Notebook: a nanobody against a DUF5615 domain-containing protein

The target was a DUF5615 domain-containing protein from a Pyrinomonadaceae bacterium. Structures and effects on binding alike were computed here; nothing was measured at the bench.

Target sequence: MKKKILLDHCLDWRLERYLPGHKVVTALDMGWDKVKNGALLSLAEGESFEVFITADQNLQYQQNLSGRTISIIVLVTQRNVLASLIPLAPKVLLTLETIQPGELVEVSA

The binder was a nanobody, numbered sequentially along the chain shown.

Starting design: QVQLQESGGGLVQAGGSLRLSCAASGRTDDILAMGWFRKAPGKEREFVAAIGRIGDRPYYADSVKGRFAFSRDNAKNTVYLQMNSLKPEDTAVYYCVALVYSYYGAIVGGIDLYWGQGTQVTVSS

The two are predicted to dock like this:
């Protein structure tokens, strides 16, 4: 199912090329690059984003996701660079077909 | 573990049809989603289609939307890719994939992606 995806500003925007058929918008493009995580999730829900993709592994310990409509995918790599993110794309694509509102899923190699 | 076996590839003329099958075995109850990717010579591996375990609406890449139909037979743990109106650019090795809840030796809550061996589809003009 096509998803509206918010890409965290710390992730390489070119990752969109590897998520075909989804509507990917970066936090930078929305002007949200300095918004803190809790406020960011609320803003994203207000703009009908369905999924937030981030590299922030601590989000699950910092935010109560109960009752949220947005789902979270956390990308886990040694280096936050495009070459390390591309191999995760197949897992992300399949995760998008099963992830539920308010769920957080970590995706690693 | 999950094992995936693709079948149904072959040679077909442009405009023709093929139906790919992917049978899953092993810990099939842990499968969360299944999908198809394809790899043509000189190109990066390309997403084709995916379906969630419970969902009844497959997701398709734009290049195949309207021509390919992805379906699932849960009783047989098998997914199908009906490929219609085939074009030479559809020529590739097609790989079945399964997203699986990781159990064996893994931390609770892990996910893994399993790949089949691939089946060749060749579309002649």

The modelled starting design laid a largely nonpolar surface against a target helix. From its framework, Phe37 met target Pro90, Leu93 and Leu94, Phe47 met Pro20 and Leu93, and Trp115 met Pro90. In CDR1, Leu32 touched Thr98 and Ala33 touched Leu94. In CDR3, Val97 and Leu99 lay on Leu94, with Leu99 also reaching Thr95, while Ile111 covered Lys91 and Leu113 covered Pro90, Lys91 and Leu94. Tyr59 in CDR2 was the most polar contributor: it rested on Met1, Lys2, Gly21, His22 and Glu97, and its side chain hydrogen-bonded to the target backbone at Pro20, Gly21 and His22. Each variant below was built on the best design so far, called the parent.

Variant 1. Gly52Val + Tyr59Phe + Leu99Ile was predicted to bind far worse, so the starting design remained the parent. In CDR2, Gly52 had only grazed target Glu97, while Tyr59 held the loop around His22 through packing and hydrogen bonds. Leu99, in CDR3, had covered Leu94 and Thr95. The modelling found no trustworthy placement for the triple variant, so its contacts cannot explain the drop or show which replacement mattered.

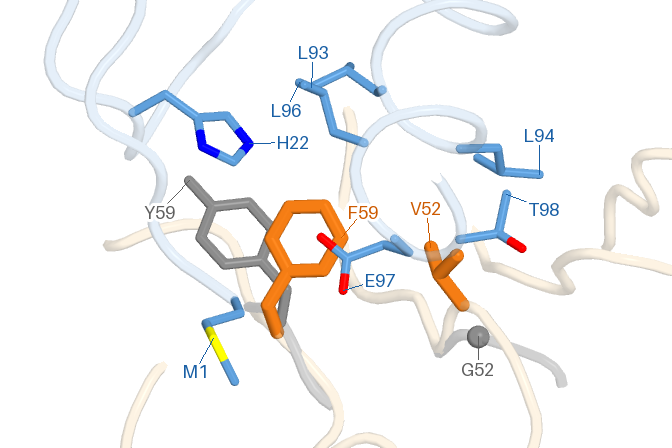
Close-up of Tyr59Phe and Gly52Val laid onto the earlier design's pose, with the old side chains gray, the new ones orange and target residues Met1, His22, Leu93, Leu94, Leu96, Glu97 and Thr98 blue. The close-ups each come from a single predicted structure, whose polar contacts are dashed; only those that persist from model to model count as bonds in the text.

Variant 2. Gly35Phe + Ile111Asn + Leu113Glu was predicted to diminish binding by a large margin, and the parent stood. Gly35, in CDR1, had made slight contact with target Leu94. In CDR3, Ile111 had lain on Lys91, and Leu113 on Pro90, Lys91 and Leu94. No dependable pose emerged. Swapping two nonpolar CDR3 side chains for polar ones may have weakened the greasy contact with the helix, though the bulky Phe35 arrived at the same time and the effects cannot be separated.

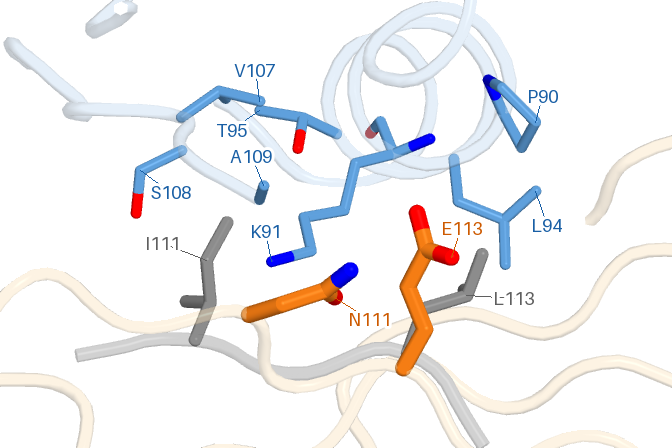
Close-up of Leu113Glu and Ile111Asn laid onto the earlier design's pose, with target residues Pro90, Lys91, Leu94, Thr95, Val107, Ser108 and Ala109.

Variant 3. Gly109Ala left predicted binding about level, and the parent was kept. This CDR3 position had no steady contact with the target before or after. Elsewhere, framework Glu44 came to rest on target Tyr18, while Ala33 lost its contact with Leu94. One methyl group facing no target partner would be expected to change little.

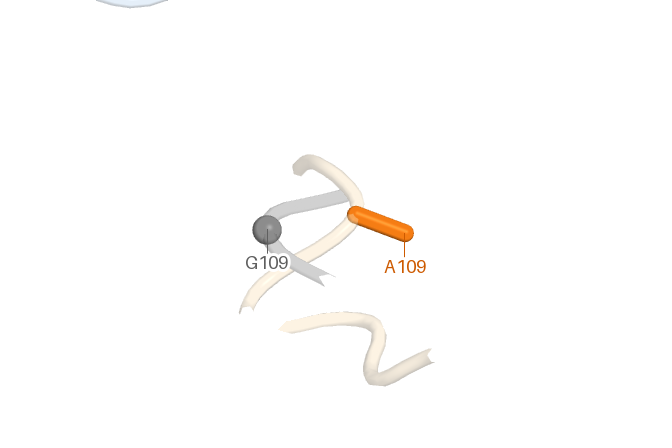
Close-up of Gly109Ala, where no target residue is close enough to be drawn.

Variant 4. Ala50Tyr was predicted to bind far worse, and the parent stayed in place. The small CDR2 alanine had sat lightly against target Leu94 and Glu97. With tyrosine there, the model no longer settled on a reliable pose. The likely reason is size: a large aromatic ring probably had no room where alanine had fitted.

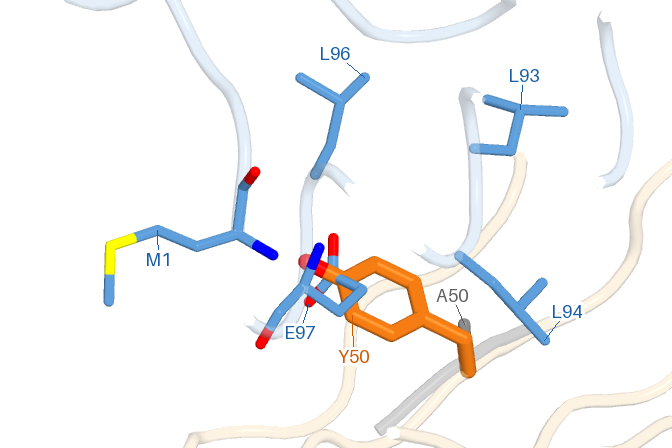
Close-up of Ala50Tyr laid onto the earlier design's pose, with target residues Met1, Leu93, Leu94, Leu96 and Glu97.

Variant 5. Leu113Ile was predicted to bind worse, and the parent was unchanged. The new CDR3 side chain still covered target Pro90, Lys91 and Leu94. Leu32 gained a hydrogen bond from its backbone to Thr98, but Phe37 lost its contact with Leu94. Isoleucine is as nonpolar as leucine but differently branched, so a poorer fit against the helix is a plausible cause.

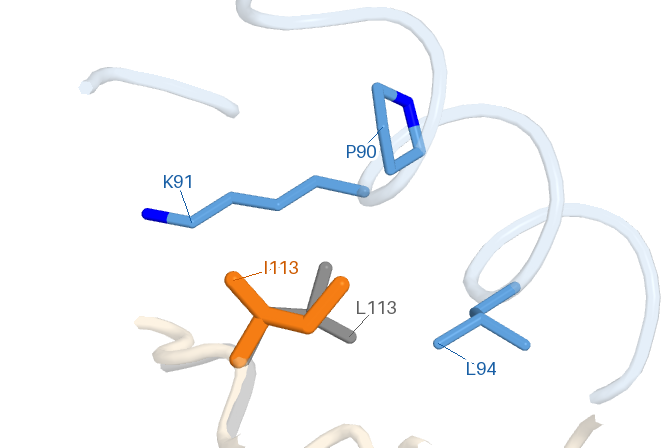
Close-up of Leu113Ile, with target residues Pro90, Lys91 and Leu94.

Variant 6. Ile111Val was predicted to boost binding, and it became the new parent. In CDR3, Ile111 had lain on target Lys91; the shorter Val111 lay instead on Val105, in a strand. The Leu32 backbone also hydrogen-bonded to Thr98, although Ala33 lost Leu94 and Phe47 lost Pro20. The gain may reflect a small nonpolar side chain meeting a nonpolar partner rather than a charged lysine.

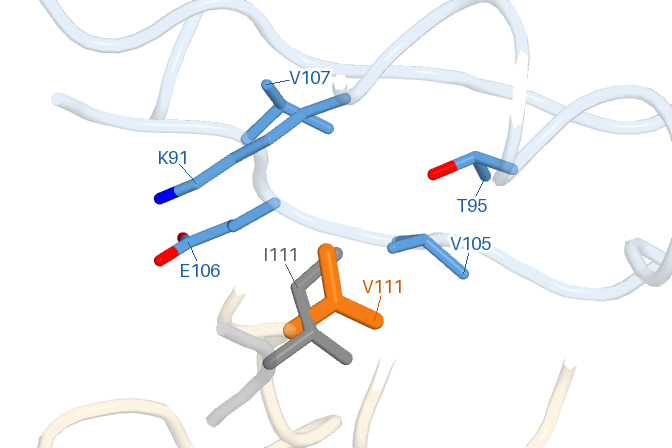
Close-up of Ile111Val, with target residues Lys91, Thr95, Val105, Glu106 and Val107.

Variant 7. Val108Arg was predicted to bind about as well as the parent, which was retained. Val108, in CDR3, had rested on target Gln60. Arg108 kept that contact and added a salt bridge with Glu106. The opposite charges suit each other, but the cost of drawing them away from water may have cancelled the benefit.

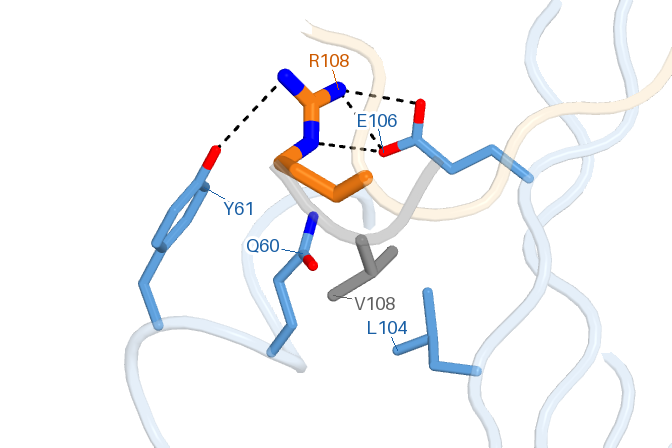
Close-up of Val108Arg, with target residues Gln60, Tyr61, Leu104 and Glu106.

Variant 8. Ala33Leu was predicted to diminish binding greatly, leaving the parent as it was. Ala33, in CDR1, had only grazed target Leu94, whereas Leu33 covered Leu94, Glu97 and Thr98. Around it, the Leu32 backbone lost its hydrogen bond to Thr98, the Tyr59 side chain lost the one to the Pro20 backbone, and Phe47 exchanged Leu93 for Leu94. The larger side chain probably bought its own contacts by crowding its neighbours.

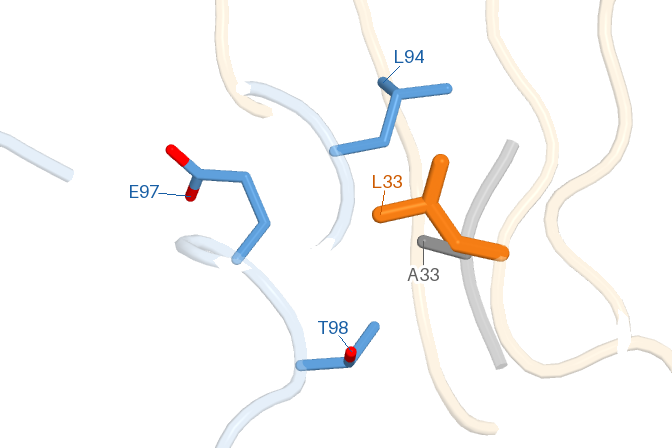
Close-up of Ala33Leu, with target residues Leu94, Glu97 and Thr98.

Variant 9. Tyr59Leu was predicted to bind better, and it was carried forward as the parent. The CDR2 tyrosine had rested on target Met1, Gly21, His22 and Glu97 while hydrogen-bonding to the backbone of Pro20 and Gly21. Leu59 kept all of the packing and gave up the hydrogen bonds. Ala33 regained Leu94, and Phe47 regained Pro20. Leucine has no hydroxyl that must be paired when buried, which may have outweighed the lost bonds.

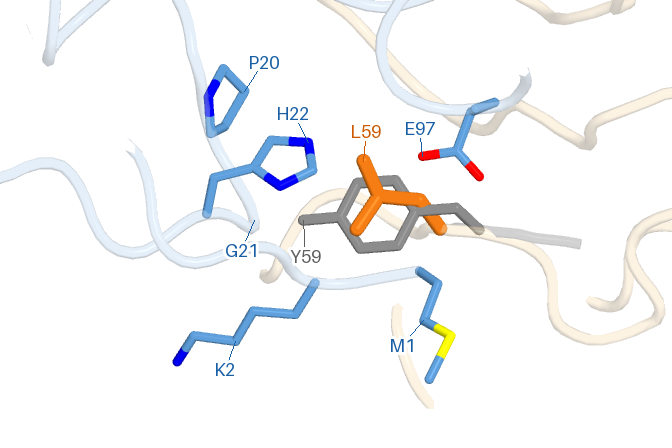
Close-up of Tyr59Leu, with target residues Met1, Lys2, Pro20, Gly21, His22 and Glu97.

Variant 10. Arg57Gly + Leu59Val + Leu113Gly was predicted to bind far worse, so the parent held. Arg57, in CDR2, had brushed target Met1 and Glu97; Leu59 had covered Met1, Gly21, His22 and Glu97; and Leu113, in CDR3, had covered Pro90, Lys91 and Leu94. No pose could be trusted afterwards. All three replacements removed side-chain bulk, and the combined loss of contact surface may be responsible, but none can be blamed alone.

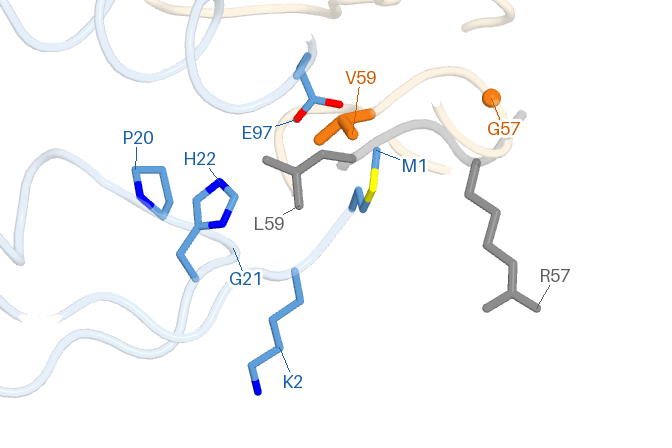
Close-up of Leu59Val and Arg57Gly, with target residues Met1, Lys2, Pro20, Gly21, His22 and Glu97.

Variant 11. Tyr104Phe + Val108Ser + Gly109Ala was predicted to boost binding, and it became the parent. All three lie in CDR3. Position 104 had no steady target contact before or after. Val108 had rested on target Gln60, Leu104 and Glu106; Ser108 hydrogen-bonded to Gln60. Position 109 kept its backbone pairing with Glu106 and extended it to Leu104. Nearby, Tyr103 gained a hydrogen bond to Glu106, and Glu44 gained one to Tyr18. These added polar contacts may account for the gain, but it belongs to the set, not to any one replacement.

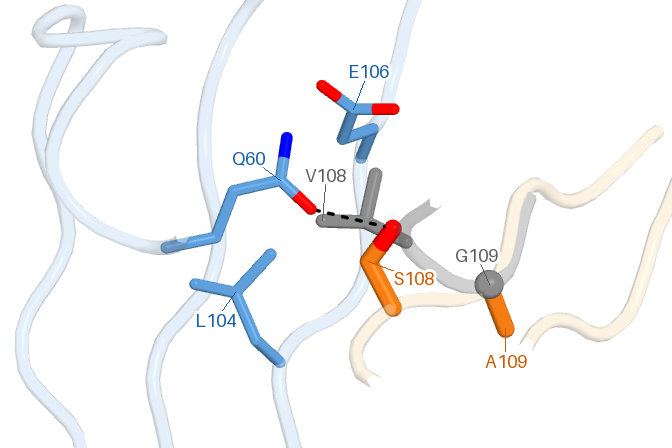
Close-up of Val108Ser and Gly109Ala, with target residues Gln60, Leu104 and Glu106.

Variant 12. Leu113Ser left predicted binding much the same, and the parent was kept. Leu113 had covered target Pro90, Lys91 and Leu94, but Ser113 touched only Lys91, and Phe37 lost Leu94. In return, Leu99 reached Lys91, Ser108 reached Leu104, and binder Asp112 formed a salt bridge with Lys91. That new charge pairing may have offset the lost nonpolar packing.

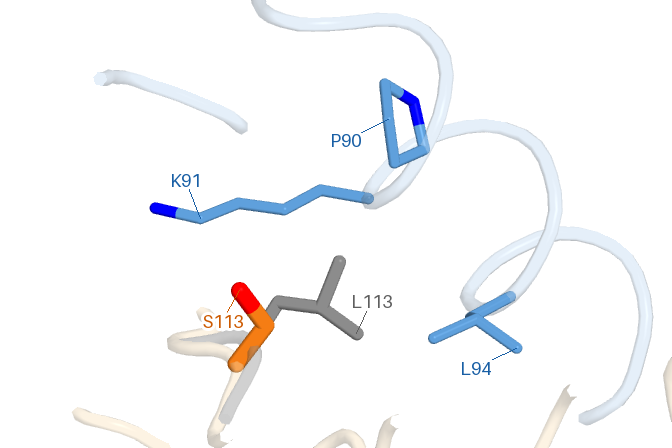
Close-up of Leu113Ser, with target residues Pro90, Lys91 and Leu94.

Variant 13. Leu113Phe was predicted to bind far worse, and the parent remained. Phe113 still met target Pro90, Lys91 and Leu94, as leucine had. Ser108 gained contact with Leu104, while Glu44 lost its hydrogen bond to Tyr18. These modest changes do not explain so large a drop; the bulk of the aromatic ring may have strained the fit.

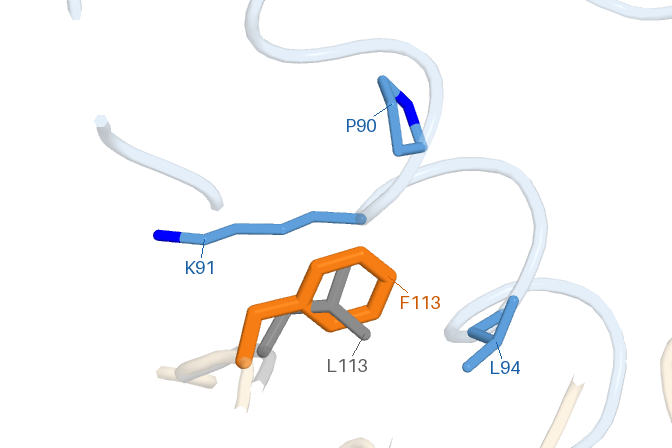
Close-up of Leu113Phe, with target residues Pro90, Lys91 and Leu94.

Variant 14. Leu99Trp + Ile107Asn + Val111His was predicted to diminish binding severely, and the parent was not replaced. All three positions are in CDR3: Leu99 had covered target Leu94 and Thr95, Ile107 had lain on Gln60 and Tyr61, and Val111 had met Val105. The model offered no convincing pose. Two nonpolar side chains had become polar and a third much larger, a mix that probably suited these surfaces poorly, though the shares are unknown.

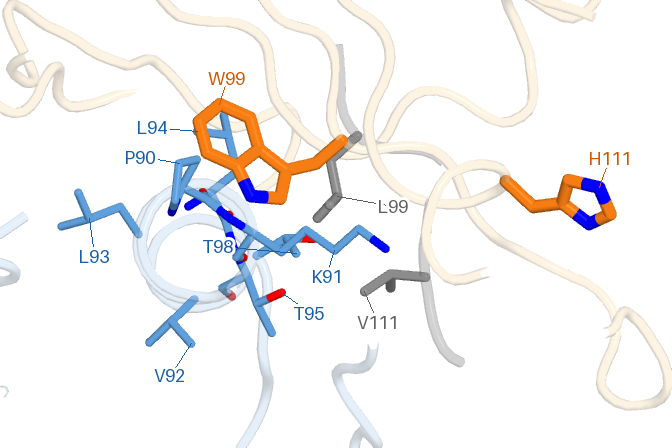
Close-up of Leu99Trp and Val111His laid onto the earlier design's pose, with target residues Pro90, Lys91, Val92, Leu93, Leu94, Thr95 and Thr98.

Variant 15. Leu32Ser + Met34Leu + Val111Asn was predicted to bind worse, and the parent stayed. In CDR1, Ser32 still touched target Thr98, and position 34 still only grazed Leu94. In CDR3, Asn111 lost Val105 and made a backbone hydrogen bond to Lys91. Tyr103 lost Glu106, Ser108 lost Gln60, and Ala109 lost its backbone pairing with Leu104. Polar asparagine is a poor match for Val105, which may have contributed, but the replacements were not tested apart.

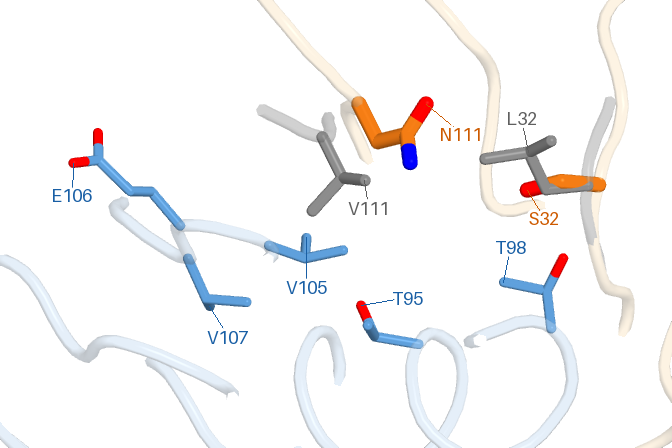
Close-up of Val111Asn and Leu32Ser, with target residues Thr95, Thr98, Val105, Glu106 and Val107.

Variant 16. Ala109Ile was predicted to bind about equally well, and the parent was retained. The larger CDR3 side chain gained packing on target Glu103 and Val105 and kept the backbone pairing with Leu104 and Glu106. The Leu32 backbone gained a hydrogen bond to Thr98, but Glu44 lost the one to Tyr18. The added nonpolar contact was perhaps balanced by that polar loss.

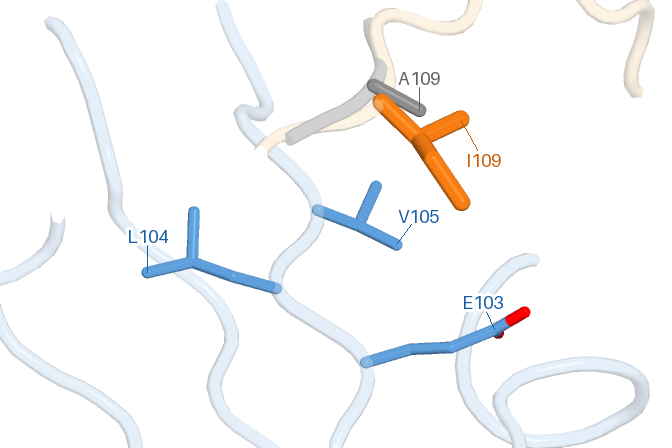
Close-up of Ala109Ile, with target residues Glu103, Leu104 and Val105.

The best design overall was therefore the parent set by variant 11. It carried Tyr59Leu, Tyr104Phe, Val108Ser, Gly109Ala and Ile111Val, and was predicted to bind far better than the starting design.

Final design: QVQLQESGGGLVQAGGSLRLSCAASGRTDDILAMGWFRKAPGKEREFVAAIGRIGDRPLYADSVKGRFAFSRDNAKNTVYLQMNSLKPEDTAVYYCVALVYSYFGAISAGVDLYWGQGTQVTVSS

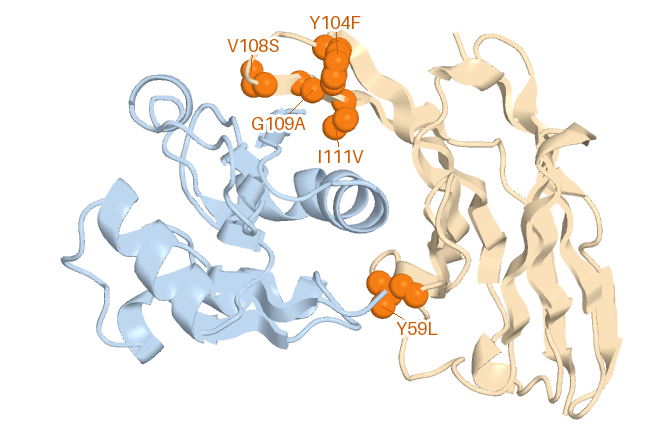
The whole final complex, with the target pale blue, the binder pale orange and the side chains that differ from the start shown as orange spheres.

What this target wants from a binder, as far as the predictions go, is a nonpolar surface against the helix around Pro90, Leu93 and Leu94, bordered by polar contacts. In the final model, Phe37, Phe47, Val97, Leu99, Leu113 and Trp115 supply most of that surface. Position 113 favored leucine: isoleucine was worse and phenylalanine far worse, yet serine was about equal, so nonpolar packing is not the only workable answer there. Positions 33 and 50 favored small alanine, since a larger side chain at either was predicted to be very costly.

At position 59, leucine was favored over tyrosine beside Gly21, His22 and Glu97, even without the hydrogen bonds. At position 111, valine was favored over isoleucine near Val105; polar side chains there appeared only in losing combinations, so caution is warranted rather than a firm rule. Position 109 tolerated glycine, alanine or isoleucine, consistent with a contact made mainly by its backbone. Along the edge formed by Gln60, Leu104 and Glu106, hydrogen-bonding side chains such as Ser108 and Tyr103 accompanied a predicted gain, but their separate worth is untested, and a salt bridge from Arg108 added nothing clear. The predictions favor keeping the nonpolar core, avoiding bulk where alanine fits, and testing combined replacements one at a time before crediting any of them.